The binder covers a surface of β-strands and adjoining loops, hydrophobic in the middle and charged around the rim, and reaches the target's C-terminal tail. The target is an AbrB/MazE/SpoVT family DNA-binding domain-containing protein from a Chloroflexota bacterium, or possibly one domain of it, and the binder is a 125-residue nanobody.

Target: MEQPDPDFEPHVMSALEPGERIRLRARATDAVLAVTDRRLVVAAPDRVALAMPIEAIRRIQFDIERNRPATLVIVPERASFEAQVLSIPPEHYQAAAEAMVAIGHELAPIDPAEDRSSNR

Starting nanobody: EVQLVESGGGLVEAGGSLRLSCVASGLTDSTHVMAWFRQVPGQEREFVSHIVWRADYTYYADSVKGRFTISRDNAKNAMYLQMNELKPDDTAVYYCAALGNLVTLSREPESYDFWGQGTQVTVSS

In silico complex, binder last:
């Protein structure tokens, strides 16, 4: 589990509900992804970009390119929420992978036909 | 400085196809999202589609889903919009746009920092 970052930590903590605990953090270039016992929180330096129940996440994509930070895309179940794009440096891949596993264990089943159509 | 230049617009009969191109210059490694918007005179710009530049993620407005396909060629710094089964309601000026802030994949035009000058698409009935 990665350590708190003072640039993002106030926004992560401000998004939490009483008694909600952070389980995992994954550091991105310009954001932190936090997985709590209830929700997924994405905090940028100036705001909370996303705070929603983990079961409201349709999927997470992780795309790796050589010699560049990886791209992590978080796709909400409802179209009314906006997807998030995070740049993950190689030194943070392990934390991102752990977060994706934790989120994946709690995701609702996805309708592949509709999801692939929306993603195209 | 990011510069975007659209091309490929024109006149086409209903049911026809066009392919729009957007060539970008000045993109940085932090530019992750490019989009197509369209505008009919007297109306606000309407979201059409966006693509994450370095990932396999695209999203389409309901009005074009299944008919339009967004794609990219990273080697050429180009984005494309393949428009099939065109309808008169698709008539508009089409704009290429890019986000400088890359955490949230916005569908609102005011969130996009860089814009092309537009290319006219006219679909006759």
């Amino acid at each position: 589990m990665e350590q708190p970052d003072p640039d993002f930590e106030p926004h992560v903590m401000s998004a939490l509900e009483p008694g909600e605990r952070i389980r995992l953090r994954a550091r991105a270039t310009d954001a932190v992804l936090a997985v709590t016992d209830r929700r997924l929180v994405v905090a940028a330096p100036d705001r909370v970009a996303l705070a929603m129940p983990i079961e409201a996440i349709r999927r997470i994509q992780f795309d790796i390119e050589r010699n560049r930070p990886a791209t992590l895309v978080i796709v909400p179940e409802r179209a009314s929420f906006e997807a998030q794009v995070l740049s993950i440096p190689p030194e943070h891949y392990q934390a991102a992978a752990e977060a994706m596993v934790a989120i994946g264990h709690e995701l609702a089943p996805i309708d592949p036909a509709e999801d692939r159509s929306s993603n195209r | 400085e990011v510069q975007l230049v659209e091309s490929g617009g024109g006149l086409v009969e209903a049911g026809g196809s066009l392919r729009l191109s957007c060539v970008a210059s000045g993109l940085t490694d932090s530019t992750h999202v490019m989009a197509w918007f369209r505008q009919v005179p007297g109306q606000e710009r309407e979201f059409v589609s966006h693509i994450v530049w370095r990932a396999d993620y695209t999203y389409y407005a309901d009005s074009v889903k299944g008919r339009f396909t967004i794609s990219r060629d990273n080697a050429k710094n180009a984005m494309y919009l393949q428009m099939n089964e065109l309808k008169p309601d698709d008539t508009a000026v089409y704009y290429c746009a890019a986000l400088g802030n890359l955490v949230t994949l916005s569908r609102e035009p005011e969130s996009y920092d860089f814009w092309g000058q537009g290319t006219q698409v006219t679909v006759s009935s």

None of these binders has been made or assayed; all structures and binding effects are predictions. Residues are numbered sequentially along each chain, not by an antibody scheme. Every replacement is made in the binder, and each step modifies the current lead, initially the starting nanobody.

## Step 1: R54→F

In CDR2, R54 lies against target E65 and R68, forming a salt bridge with the glutamate despite the arginine's like charge. Bearing R54→F, the binder is predicted to bind much less strongly, and it is not kept. No reliable bound arrangement emerges. Phenylalanine cannot pair with E65, a loss that probably outweighs any relief from repulsion by R68.

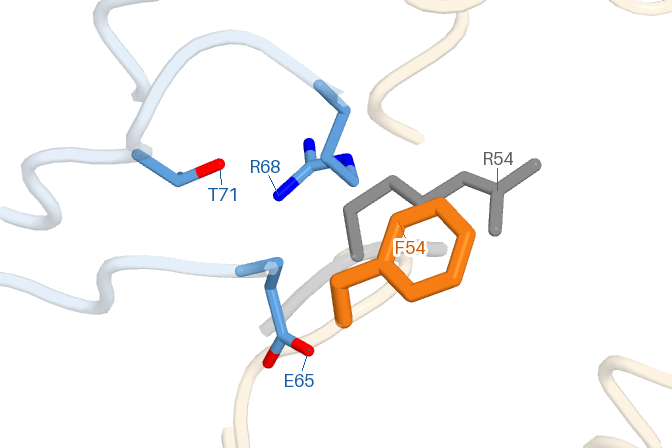
R54→F near target E65, R68 and T71, with the old side chain in gray, the new one in orange and target residues in blue. Throughout, dashed lines are the polar contacts of just the one model drawn; the discussion ignores those that don't recur across predictions.

## Step 2: D29→F/T31→I

Both positions are in CDR1, where D29 forms a salt bridge with target R68 and T31 has no consistent partner. Binding-wise, the variant is predicted to be impaired, and the lead stays unchanged. Its placement on the target is uncertain. Loss of the charge pair is a plausible cause, but T31→I may contribute.

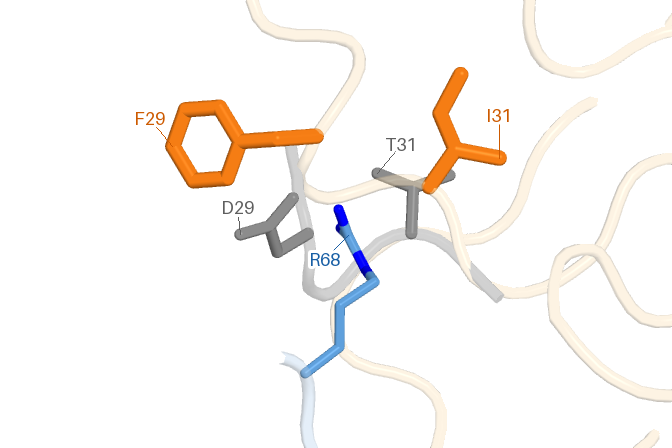
D29→F/T31→I near target R68, with the variant overlaid on the earlier design's pose.

## Step 3: L105→W

L105 in CDR3 makes a backbone-to-backbone hydrogen bond with target A83 and rests against A83 and V85. The binder with L105→W should bind far less avidly than the current lead, and it is set aside. It has no well-defined docking position. The indole ring is probably too bulky for a spot where the two backbones run so close.

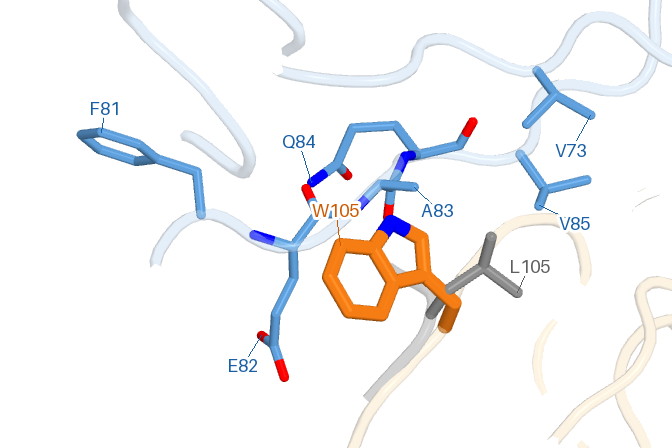
L105→W, overlaid on the earlier design's pose, beside target V73 and F81 through V85.

## Step 4: H32→R

H32 in CDR1 only grazes target S87. Under H32→R, the interface is expected to become stronger, and this variant becomes the current lead. R32 forms a salt bridge with target D30 and lies against V85, while binder V52 loses its contact with that valine. Arginine's reach likely explains the gain, letting one side chain cover a hydrophobic residue and meet a carboxylate.

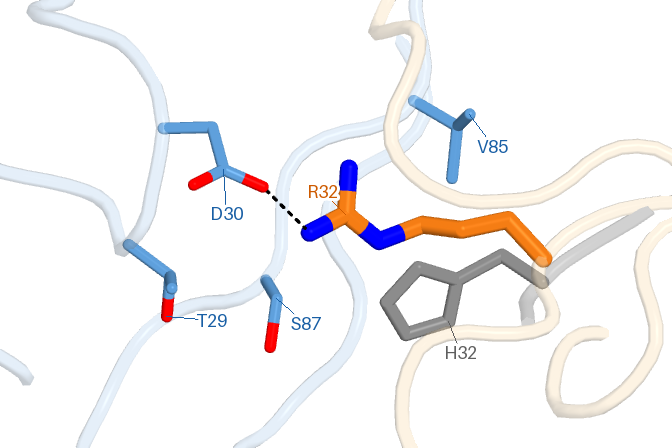
H32→R with target T29, D30, V85 and S87.

## Step 5: V103→I/L105→H

In CDR3, V103 contacts target D30 and L86 and hydrogen-bonds to V85, backbone to backbone. L105 bonds likewise to A83 and touches A83 and V85. Bearing V103→I/L105→H, the binder is predicted to bind much less strongly and is dropped. The complex cannot be modelled with confidence. A polar ring at 105 may suit its hydrophobic neighbors poorly, though the larger residue at 103 could also disturb the backbone pairing.

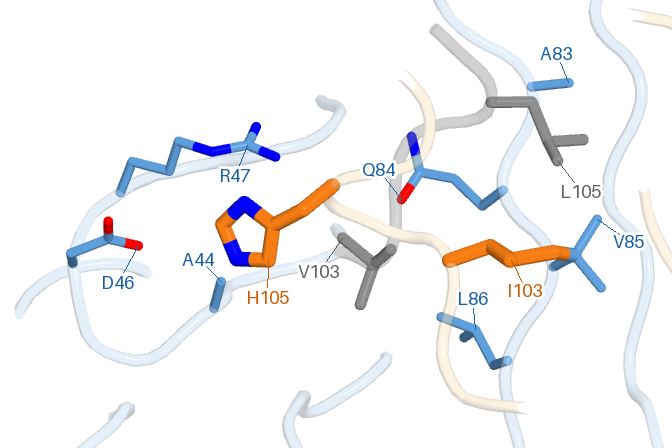
V103→I/L105→H near target A44, R47 and A83 through L86.

## Step 6: A55→G/L105→I

A55 in CDR2 sits against target T71, and L105 retains its contacts with A83 and V85. Binding-wise, the variant is predicted to be severely impaired, so it is not adopted. No dependable binding mode is found. Glycine removes a methyl group and isoleucine moves a branch closer to the backbone, but this step alone cannot separate their effects.

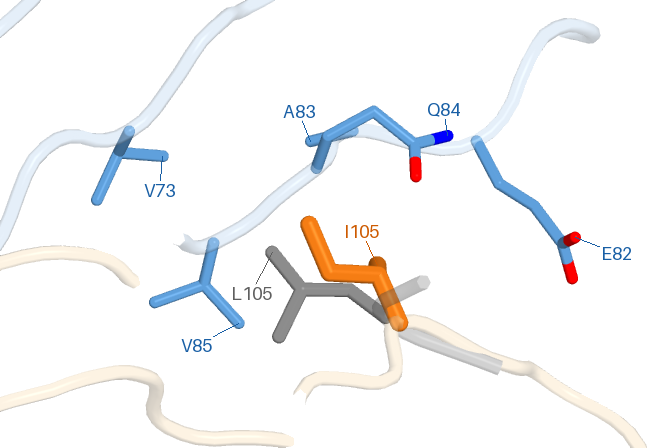
L105→I, overlaid on the earlier design's pose, near target V73 and E82 through V85.

## Step 7: D29→N/Y57→M

D29 pairs with target R68, while Y57 in CDR2 covers target V73, V75 and A83 and touches S118. The binder with D29→N/Y57→M should bind far less avidly than the current lead, which is retained. The variant's position on the target is unresolved. Asparagine lacks the charge for a salt bridge and methionine lacks tyrosine's broad, flat face; either loss could be responsible.

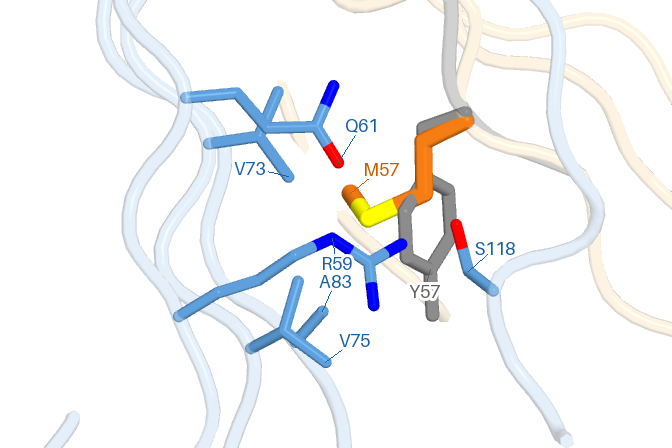
Y57→M, overlaid on the earlier design's pose, near target V73, V75, A83 and S118.

## Step 8: A55→G

This step changes only A55, the CDR2 residue against target T71. Under A55→G, the interface is expected to become much weaker, and alanine stays. The modelled placement is again unreliable. Glycine probably costs both the methyl contact and some loop rigidity. This replacement alone could account for step 6, which therefore says little about isoleucine at 105.

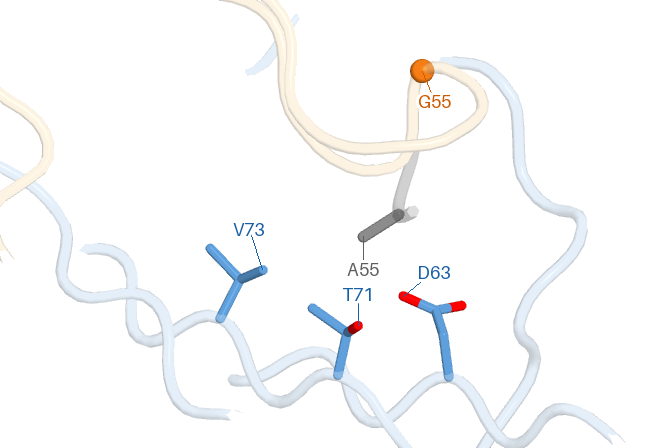
A55→G, overlaid on the earlier design's pose, near target D63, T71 and V73.

## Step 9: S106→T

S106 in CDR3 makes only marginal contact with target E82. Bearing S106→T, the binder is predicted to bind less strongly and is not kept. T106 remains just as marginal, and the backbone of neighboring binder R107 loses its hydrogen bond to E82. The added methyl may shift the loop, although the contacts do not establish the cause.

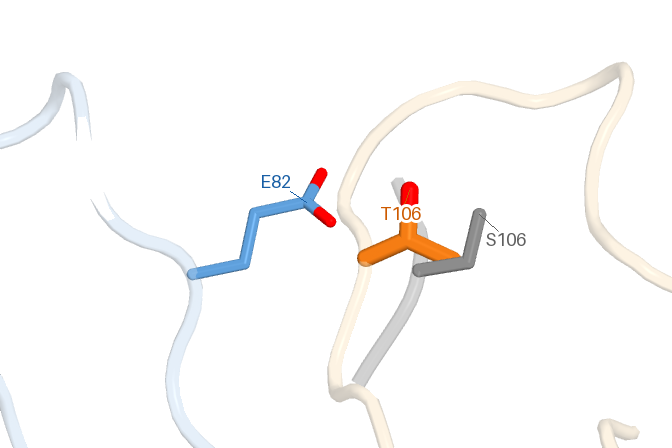
S106→T beside target E82.

## Step 10: N101→S

N101 in CDR3 brushes target D30. Binding-wise, the N101→S variant is predicted to be impaired, and asparagine is retained. S101 gains a hydrogen bond to D30, but binder Y57 loses contact with target A83. A new polar bond at the rim may be too little to offset poorer packing elsewhere.

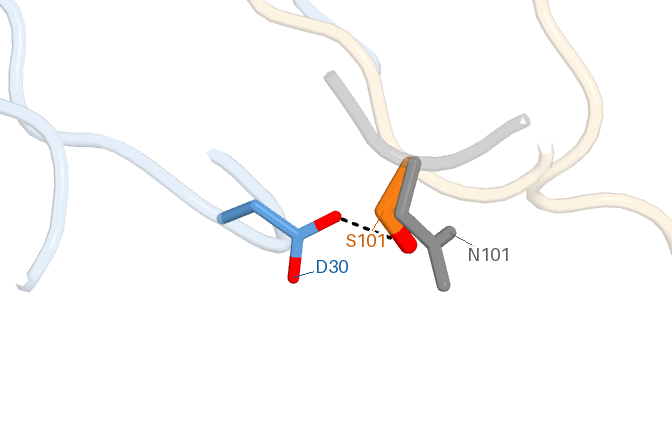
N101→S beside target D30.

## Step 11: D29→K/R32→K

In CDR1, D29 forms a salt bridge with target R68, and R32 forms one with target D30 while touching V85. The binder with D29→K/R32→K should bind far less avidly than the current lead and is discarded. No convincing complex is obtained. Lysine at 29 would face a like charge, and lysine at 32 keeps the charge but lacks arginine's flat guanidinium group. Their separate contributions are unknown.

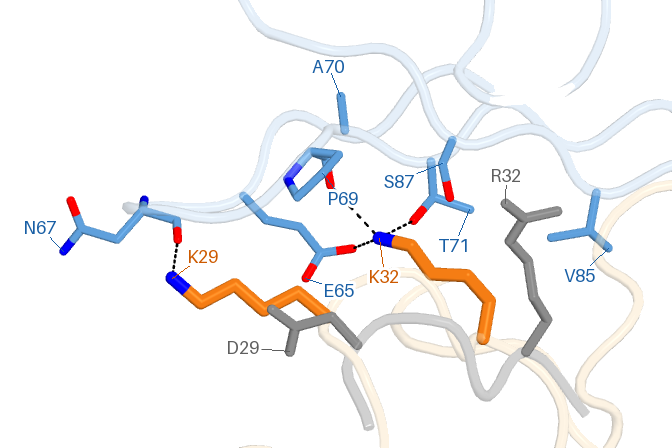
D29→K/R32→K near target E65, N67, T71, V85 and S87.

## Step 12: T104→S/L105→I

In CDR3, T104 hydrogen-bonds to target R47 and Q84 and lies against E82 and Q84. L105 bonds to the backbone of A83 and touches A83 and V85. Under T104→S/L105→I, the interface is expected to become stronger, and the variant becomes the current lead.

S104 preserves the hydrogen bonds and the E82 contact but no longer packs against Q84. I105 keeps leucine's interactions and adds contact with Q84, while binder R107 loses its backbone bond to E82. Moving the β-branch from 104 to 105 may fit this target strand better, but neither replacement can be credited alone.

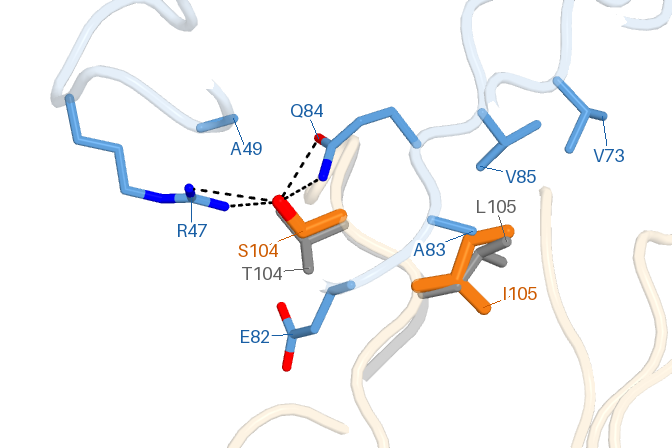
T104→S/L105→I near target R47, V73 and E82 through V85.

## Step 13: Y57→D

Y57 in CDR2 lies over target V73, V75 and A83. Bearing Y57→D, the binder is predicted to bind much less strongly, so tyrosine remains. The variant cannot be placed reliably. A short, charged side chain would leave this hydrophobic patch poorly covered and be costly to bury, which suggests that the ring's broad surface matters.

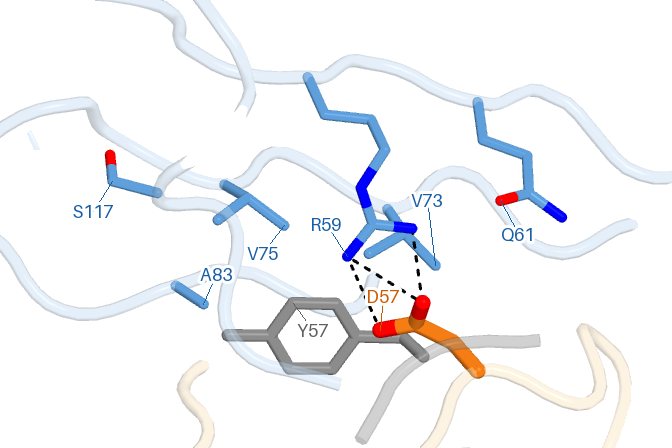
Y57→D near target R59, Q61, V73, V75 and A83.

## Step 14: S106→T

S106, now following S104 and I105, still only skims target E82. Binding-wise, the S106→T variant is predicted to be essentially unchanged, and the lead is retained. T106 hydrogen-bonds to E82. Elsewhere, binder R32 touches target S87, binder D56 touches target R116, and binder T58 pairs its backbone with target S118. The contacts do not explain why these additions bring no gain. The contrast with step 9 suggests that this replacement's effect depends on its neighbors.

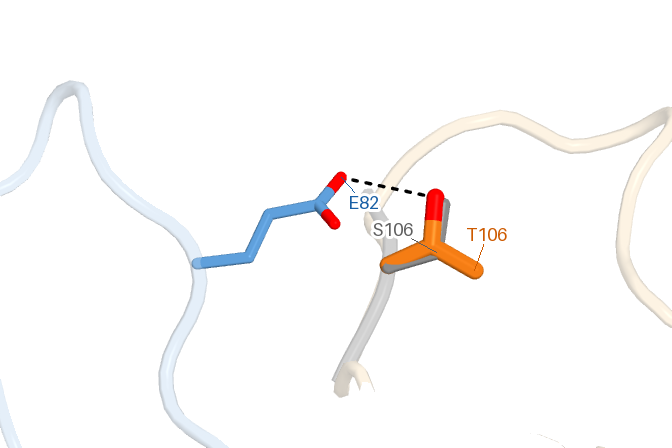
S106→T next to target E82.

## Step 15: A55→G/S106→T

A55 rests against target T71, and S106 lies at the fringe of target E82. The binder with A55→G/S106→T should bind far less avidly than the current lead and is not pursued. Its bound position is poorly defined. Because S106→T alone is about neutral in this lead, glycine is the likely cause, in agreement with step 8.

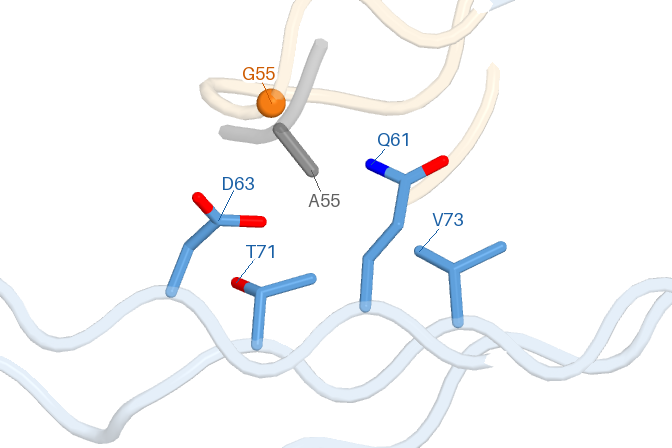
A55→G, overlaid on the earlier design's pose, near target Q61, D63, T71 and V73.

## Step 16: T58→V

T58 in CDR2 lightly touches S118 and N119 in the target's tail. Under T58→V, the interface is expected to become much weaker, and threonine stays. V58 has no steady partner, and binder D56 loses its backbone hydrogen bond to target Q61. Since valine is nearly the same shape as threonine, the hydroxyl may help position CDR2 or suit the polar tail.

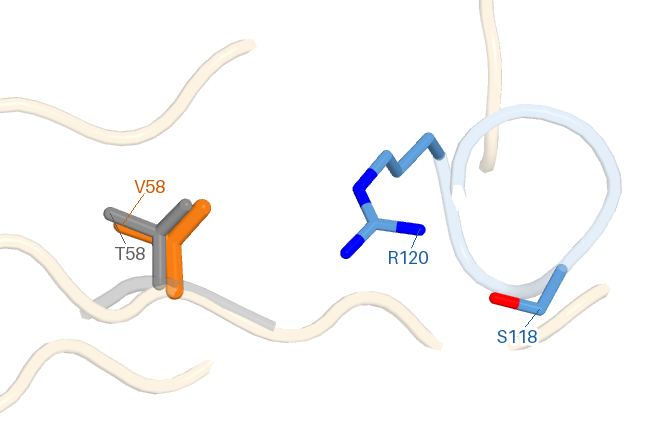
T58→V near target S118 and R120.

## Step 17: L102→S

L102 in CDR3 makes only glancing contact with target R47. Bearing L102→S, the binder is predicted to bind more strongly, and it becomes the current lead. S102 touches R47 just as lightly, so the contacts do not explain the gain. A small polar residue may simply suit this charged edge better than leucine.

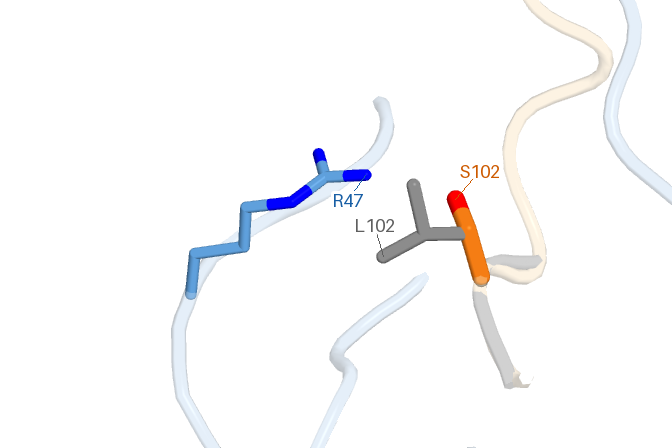
L102→S beside target R47.

## The resulting design and the target's preferences

The best design overall carries H32→R/L102→S/T104→S/L105→I. It is predicted to bind far more strongly than the starting nanobody, through a confidently modelled interface.

Final nanobody: EVQLVESGGGLVEAGGSLRLSCVASGLTDSTRVMAWFRQVPGQEREFVSHIVWRADYTYYADSVKGRFTISRDNAKNAMYLQMNELKPDDTAVYYCAALGNSVSISREPESYDFWGQGTQVTVSS

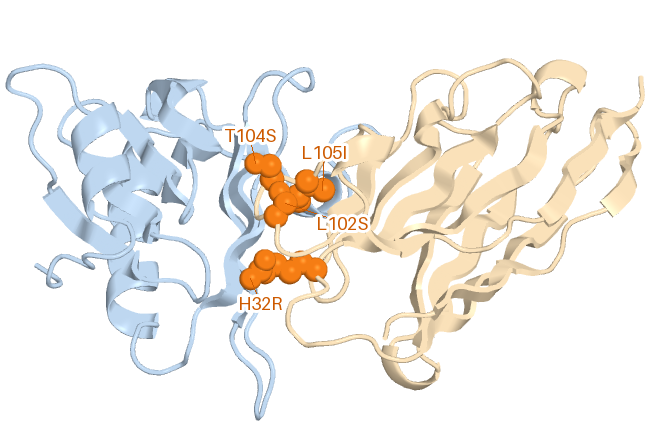
The whole final complex, with the target in pale blue, the binder in pale orange and side chains that differ from the start as orange spheres.

The predictions favor a CDR3 that runs along target A83 through L86, with the backbones of binder V103 and I105 bonded to V85 and A83. The preferred combination has a medium-sized aliphatic residue at 105, a small hydroxyl-bearing one at 104 for target R47 and Q84, and serine at 102. In CDR2, they favor tyrosine at 57 over target V73, V75 and A83, alanine at 55 against T71, and threonine at 58. Binder Y59, Y60 and K65 also meet the target's tail in the final model, but their importance is untested.

Around the rim, the predictions favor complementary charges: binder R32 for target D30, binder R54 for target E65 and, less certainly because it is never changed alone, binder D29 for target R68. They disfavor phenylalanine at 54, glycine at 55, aspartate at 57, valine at 58 and tryptophan at 105. Serine at 101 and threonine at 106 bring no predicted benefit, even where they add a hydrogen bond.